# Interface edits in a nanobody against a DUF2789 domain-containing protein

The starting design was a 122-residue nanobody (VHH), modeled with all three CDRs against a patch of helix and loop on a DUF2789 domain-containing protein. Structures and outcomes alike were computed rather than measured, so every effect on binding is a prediction.

Target: MDTSKHTFSTLFQQLGLAADSDSIEDFIVRYSPLPSEVALQDAPFWSDSQAQFLEEGLEDDSDWAEIIDELDARMRH

Starting design: EVQLVESGGGVVQPGRSLRLSCAASGFTFRLYIMHWVRQAPGKGLEWIGNIMLNGNAEYNPSLKSLVTISRDDSTNTLYLQMNSLRAEDTAIYYCARQDNVLAPGVEELGSWGKGTLVTVSS

Predicted starting complex, target first:
């Protein structure tokens, strides 16, 4: 039972957000595009705990970094 | 300090159009989903719609044909255009900022203006 690979679904579950594919697409549409000067973890709509999770997932030797970077890329359209 | 100030309300005749404005200050307006909500006398809050960062809007299905929401990020202003006004559109109209990504009801939007009264009367 190796479930260590992270997906948008497991990322959204960690963020406390609805994690089905339709809900994930809806979130991305609602909050895109983020301006280039705003880092993903710095967007004002995150709670403090969500922002901290995203920041730690990018800065440490974290299994989350790849999927967080992918979300970031999706939010820039 | 977050401030939302609605304007443009007043007395209008049935069948006329009216545009409301919401002036925003104290926050980075272009980064927030914004909402319009109304409350008729003696009634609960009724969600009118929202507008997303990209300028696309969603509407209460019962009001969709009567209203248009827009935003001007260069002037930090949210707009509500209302057409073919009816007596039942008499209400206090509020703009609201969605403070968090989760907002399961209008009561949880977070930041609200004081409202502007629209009275539709002949």
């Amino acid at each position: 039972m190796d479930t260590s690979k992270h997906t948008f679904s497991t990322l959204f579950q960690q963020l406390g957000l609805a994690a089905d594919s339709d809900s994930i697409e809806d979130f991305i549409v609602r909050y895109s595009p983020l301006p280039s000067e705003v880092a993903l973890q710095d967007a004002p709509f995150w709670s403090d705990s969500q922002a901290q999770f995203l920041e730690e997932g990018l800065e440490d030797d974290s299994d989350w970094a790849e999927i967080i970077d992918e979300l970031d890329a999706r939010m820039r359209h | 300090e977050v401030q939302l100030v609605e304007s443009g309300g007043g007395v209008v005749q049935p069948g006329r159009s009216l545009r409301l404005s919401c002036a925003a200050s104290g926050f980075t307006f272009r980064l927030y989903i914004m909402h319009w909500v109304r409350q008729a006398p003696g009634k609960g809050l009724e969600w009118i719609g929202n507008i997303m960062l990209n300028g696309n809007a969603e509407y209460n299905p019962s009001l969709k044909s009567l209203v248009t929401i827009s935003r001007d990020d260069s002037t930090n202003t949210l707009y509500l255009q209302m057409n073919s006004l009816r007596a039942e559109d008499t209400a206090i109209y509020y703009c609201a900022r969605q403070d968090n990504v989760l907002a399961p009801g209008v009561e949880e939007l977070g930041s609200w203006g004081k409202g502007t009264l629209v009275t539709v009367s002949s």

Numbering is sequential along each chain and follows no antibody scheme. In CDR1, binder R30 formed a salt bridge with target E37, L31 lay against target P35 and P44, Y32 against target P44, and I33 against target Y31. In CDR2, M52 rested on target R30 and L53 on target Y31, while E58 paired with target R30 near the like-charged target D26. In CDR3, Q98 hydrogen-bonded to target Y31 and L102 touched target L17. Binder V101 sat among target F27, Y31 and F45, sharing a backbone hydrogen bond with F45.

## Trial 1: L31F

L31F, in CDR1, was predicted to be damaging relative to the starting design. Leucine had fitted against target P35 and P44, whereas the phenylalanine variant could not be placed reliably. A rigid ring may be too bulky for this site.

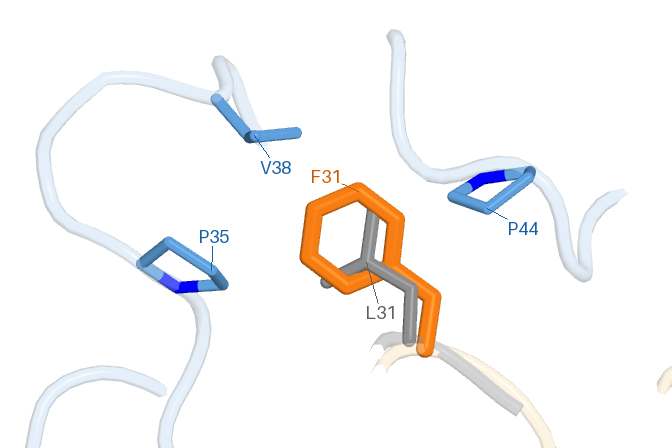
L31F is shown with target P35, V38 and P44, with the old side chain gray, the new one orange and target residues blue. These views use one predicted model apiece and draw its polar contacts as dashes; the text counts only contacts that most of the models share.

## Trial 2: L31Y

L31Y was also expected to hurt. No dependable binding geometry emerged, and the two aromatic edits together suggested that the target's prolines suit a smaller, aliphatic partner.

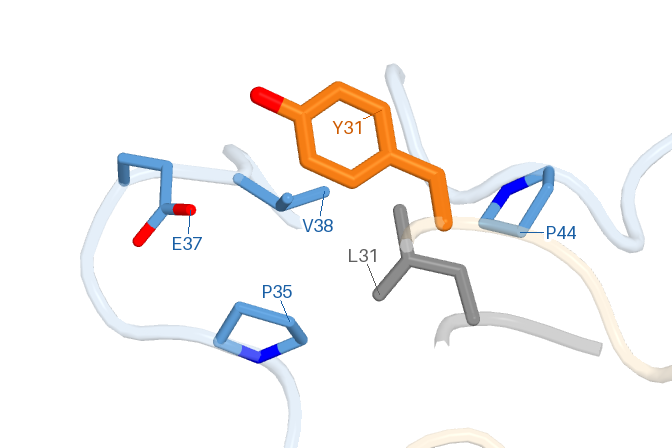
L31Y is shown with target P35, E37, V38 and P44.

## Trial 3: I33W/N54V

The prediction for I33W/N54V was that it would hurt. Binder I33 had leaned on target Y31, while N54 in CDR2 only grazed target V29, S32 and P33. The variant's placement was uncertain, and neither edit could be blamed alone.

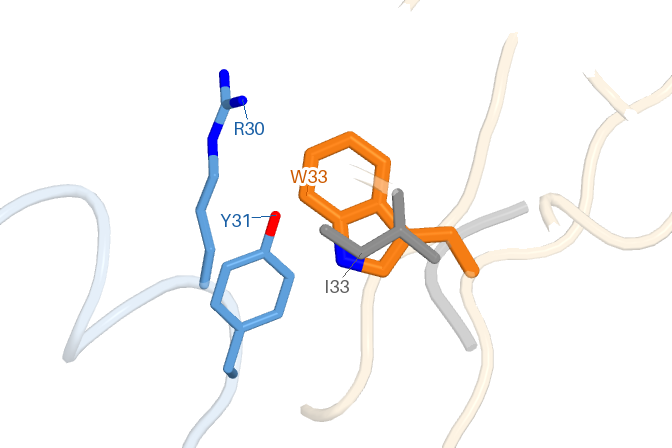
I33W is shown with target R30 and Y31.

## Trial 4: Q98Y

In CDR3, Q98Y was predicted to be damaging. Glutamine had hydrogen-bonded to target Y31, and the variant found no well-defined position. Tyrosine can also form hydrogen bonds, but its longer, stiffer side chain probably could not reproduce this one.

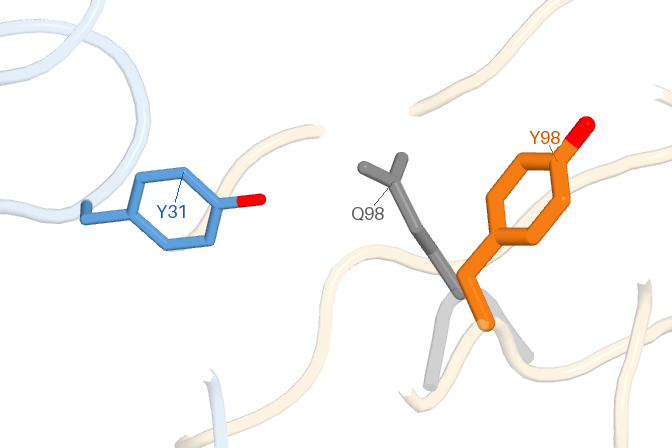
Q98Y is shown with target Y31.

## Trial 5: N54W

N54W was expected to hurt binding. Asparagine had lightly brushed target V29, S32 and P33, and with tryptophan the complex could not be modeled with confidence. Light contact need not mean there is room for a large ring.

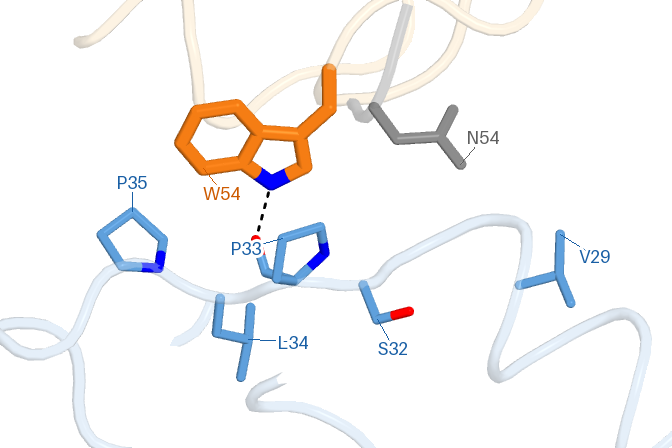
N54W is shown with target V29, S32, P33, L34 and P35.

## Trial 6: N54Y

N54Y was likewise predicted to be damaging. A smaller ring bearing a hydroxyl still gave no reliable arrangement beside target V29, S32 and P33.

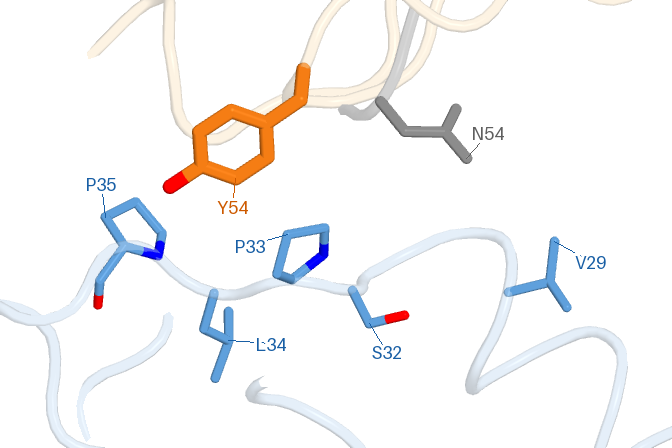
N54Y is shown with target V29, S32, P33, L34 and P35.

## Trial 7: N54I

N54I, too, was expected to hurt, and its contacts were unresolved. Isoleucine is much nearer asparagine in size, so bulk alone seemed an incomplete explanation. The polar amide or the backbone shapes that asparagine permits may have mattered.

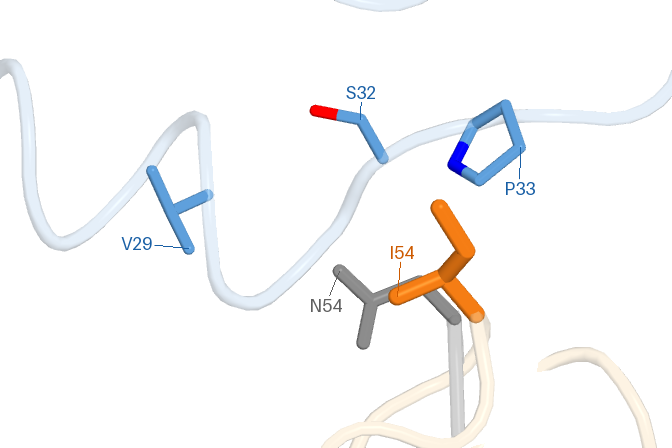
N54I is shown with target V29, S32 and P33.

## Trial 8: Y32W

Y32W, in CDR1, was predicted to be tolerated, with no clear gain. Either ring lay against target P44, consistent with proline's liking for aromatic faces, although binder Q98 lost its hydrogen bond to target Y31. The edit was not kept.

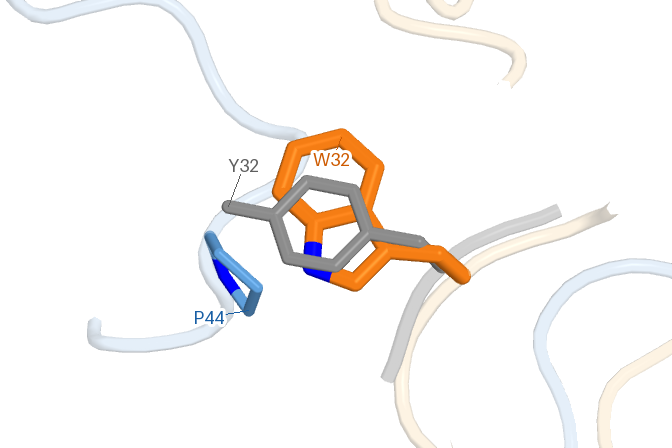
Y32W is shown with target P44.

## Trial 9: E58W

A damaging effect was predicted for E58W in CDR2. The edit removed a negative charge near target D26, but also the salt-bridge partner of target R30, and the variant had no trustworthy placement. The bridge may have been worth more than the repulsion cost.

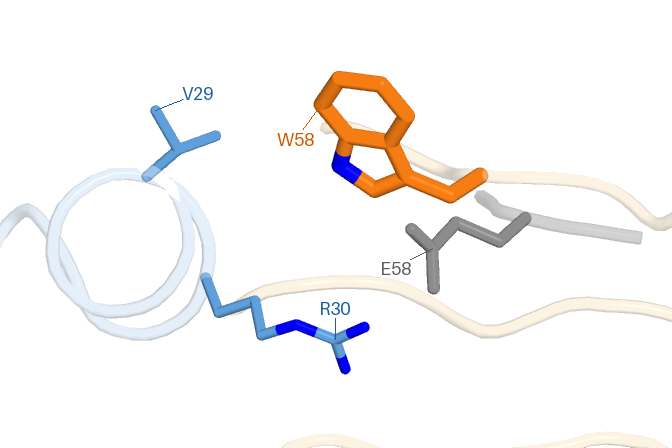
E58W is shown with target V29 and R30.

## Trial 10: E58R/V101I

E58R/V101I was expected to hurt. Arginine could repel target R30, and isoleucine could crowd the site formed by target F27, Y31 and F45, but the edits were not separated and the modeled complex was uncertain. The starting design remained the current lead.

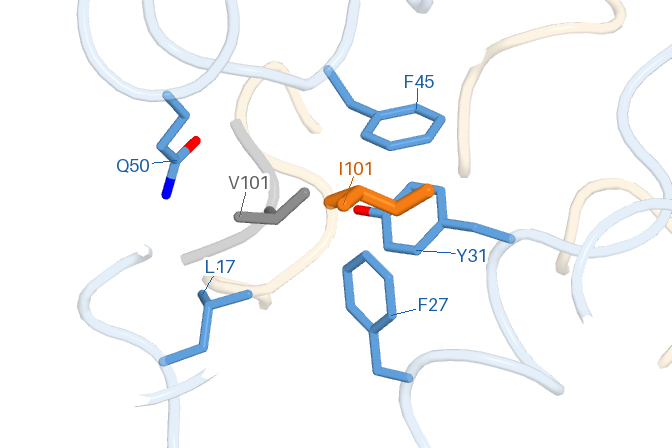
V101I is shown laid onto the earlier design's pose, with target L17, F27, Y31, F45 and Q50.

## Trial 11: M52G/N100T

M52G/N100T was predicted to be strongly advantageous. In CDR2, glycine gave up most of methionine's contact with target R30. In CDR3, threonine skimmed target Y31 and F45 as asparagine had, and also W46 and S47.

New hydrogen bonds appeared nearby, from binder N50 to target R30, between the backbones of binder L53 and target R30, and from binder N54 to the backbone of target V29. Binder L102 lost its contact with target L17. Removing the methionine side chain may have let CDR2 settle closer, though neither edit was tested alone. Both were carried forward in the current lead.

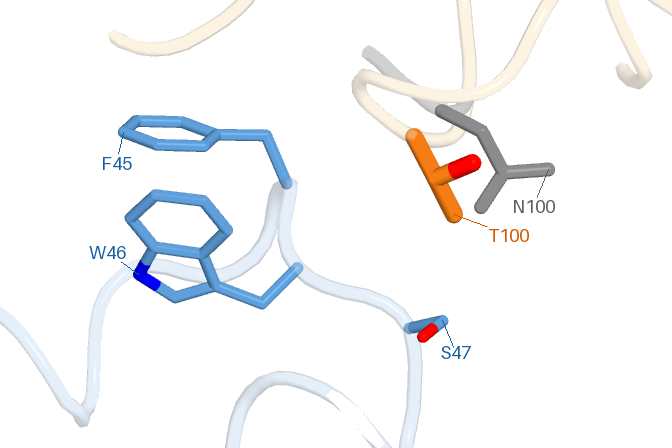
N100T is shown with target F45, W46 and S47.

## Trial 12: N54E

Against the current lead, N54E was expected to hurt greatly. Glutamate kept a backbone hydrogen bond with target S32 and lay against target P33, but lost both the hydrogen bond and the packing with target V29. That loss apparently outweighed the return of binder L102 to target L17.

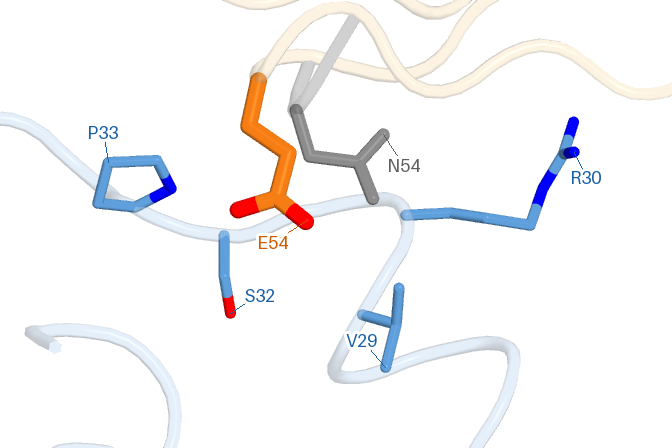
N54E is shown with target V29, R30, S32 and P33.

## Trial 13: R30M/N50Y

R30M/N50Y was predicted to be damaging. Binder M30 still touched target P35 but could not form the salt bridge with target E37. Binder Y50 replaced a hydrogen bond to target R30 with packing. Binder N54 also lost its hold on target V29, and binder E58 its packing against target R30. The lost polar pairings plausibly contributed, though each edit's share was unknown.

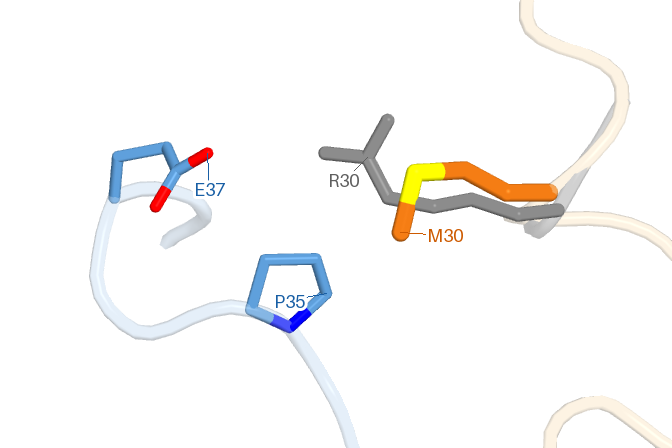
Binder R30M is shown with target P35 and E37.

## Trial 14: L31K/I51V

Severe damage was predicted for L31K/I51V, and the variant could not be positioned reliably. Lysine brought a charge to the nonpolar site at target P35 and P44, a possible cause. Binder I51 in CDR2 had hardly reached target R30, but an effect of shortening it could not be excluded.

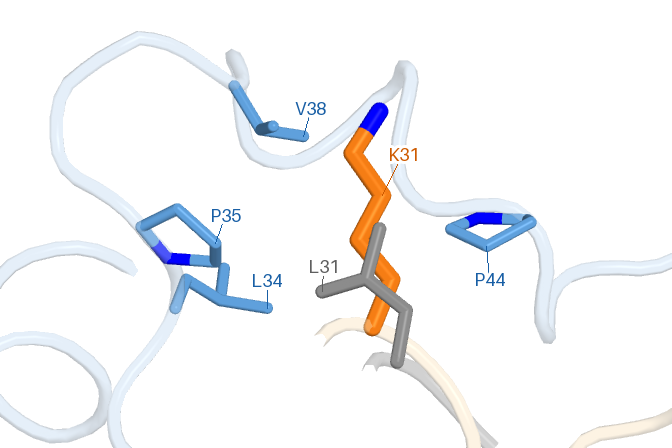
L31K is shown with target L34, P35, V38 and P44.

## Trial 15: N56I/E58D

The CDR2 pair N56I/E58D was expected to hurt badly. Position 56 kept its backbone hydrogen bond to target R30, whereas D58 lost the salt bridge and packing with that arginine, probably because aspartate is shorter. Binder N54 also lost packing with target V29, and binder V101 its backbone bond with target F45, although L102 regained target L17. Neither edit was isolated.

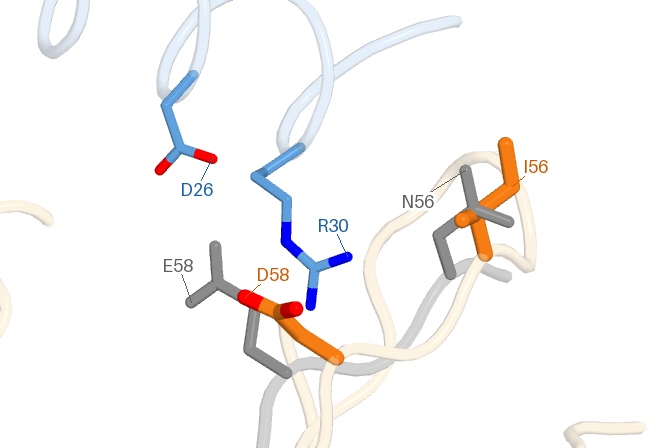
N56I/E58D is shown with target D26 and R30.

## Trial 16: P104E

P104E, in CDR3, was expected to help and was carried into the current lead. Neither proline nor glutamate made a lasting contact with the target, so the contacts did not explain the gain.

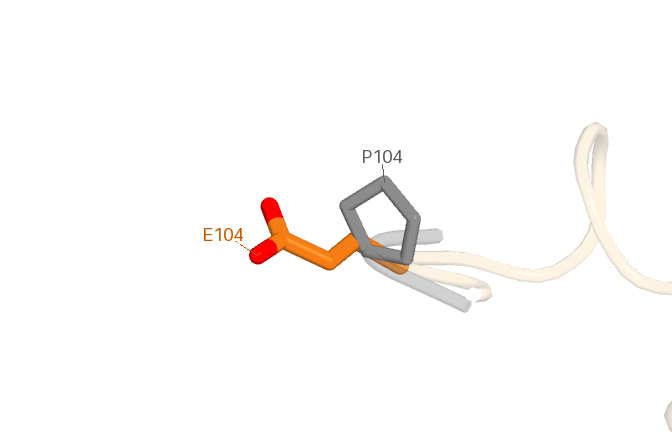
P104E is shown with no target residue close enough to be drawn.

## Trial 17: L53D

L53D was predicted to be highly damaging. This CDR2 leucine had covered target Y31 and shared a backbone hydrogen bond with target R30, while the variant had no dependable placement. Burying a carboxylate against an aromatic ring would probably be costly.

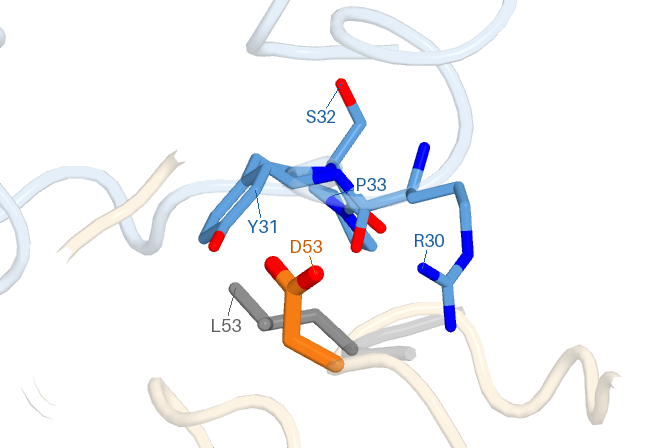
L53D is shown laid onto the earlier design's pose, with target R30, Y31, S32 and P33.

## Final design: M52G/N100T/P104E

The best design carried M52G/N100T/P104E. It was predicted to be far better than the start, with a confidently modeled interface.

Final design: EVQLVESGGGVVQPGRSLRLSCAASGFTFRLYIMHWVRQAPGKGLEWIGNIGLNGNAEYNPSLKSLVTISRDDSTNTLYLQMNSLRAEDTAIYYCARQDTVLAEGVEELGSWGKGTLVTVSS

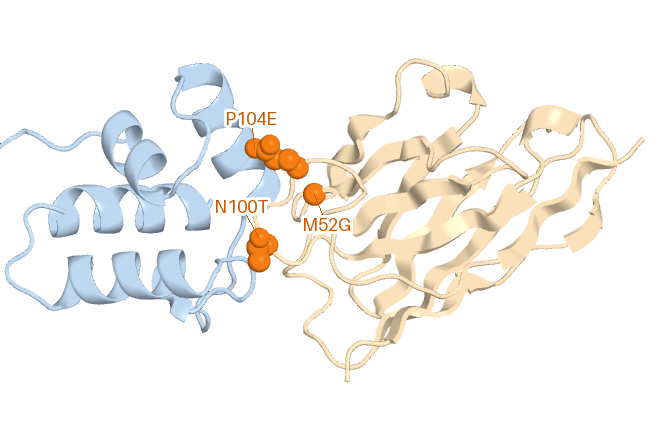
The final complex is shown with the target pale blue, the binder pale orange and the side chains that differ from the start as orange spheres.

## What the predictions favored

The predictions favored a close polar fit between CDR2 and target V29 to S32. Target R30 received a hydrogen bond from binder N50, a backbone bond from L53 and a salt bridge from E58, which appeared to need both its charge and its length. Binder N54 bonded to the backbones of target V29 and S32, and every variant replacing it fared worse. Glycine at binder 52 and threonine at 100 were favored as a pair, and glutamate at 104 for no evident structural reason.

Nonpolar contacts carried much of the rest. Binder V101 nestled among target L17, F27, Y31, F45 and W46, flanked by T100 on target W46 and L102 on target Q50. The aliphatic binder residues I33 and L53 covered target Y31. Around target P35 and P44, the models favored leucine at binder 31, either tyrosine or tryptophan at 32, and arginine at 30, which also reached target E37.

The predictions argued against aromatic rings at binder 31, 54, 58 and 98, against charge at the nonpolar position 53 and probably 31, and against trading salt bridges or hydrogen bonds for bulk.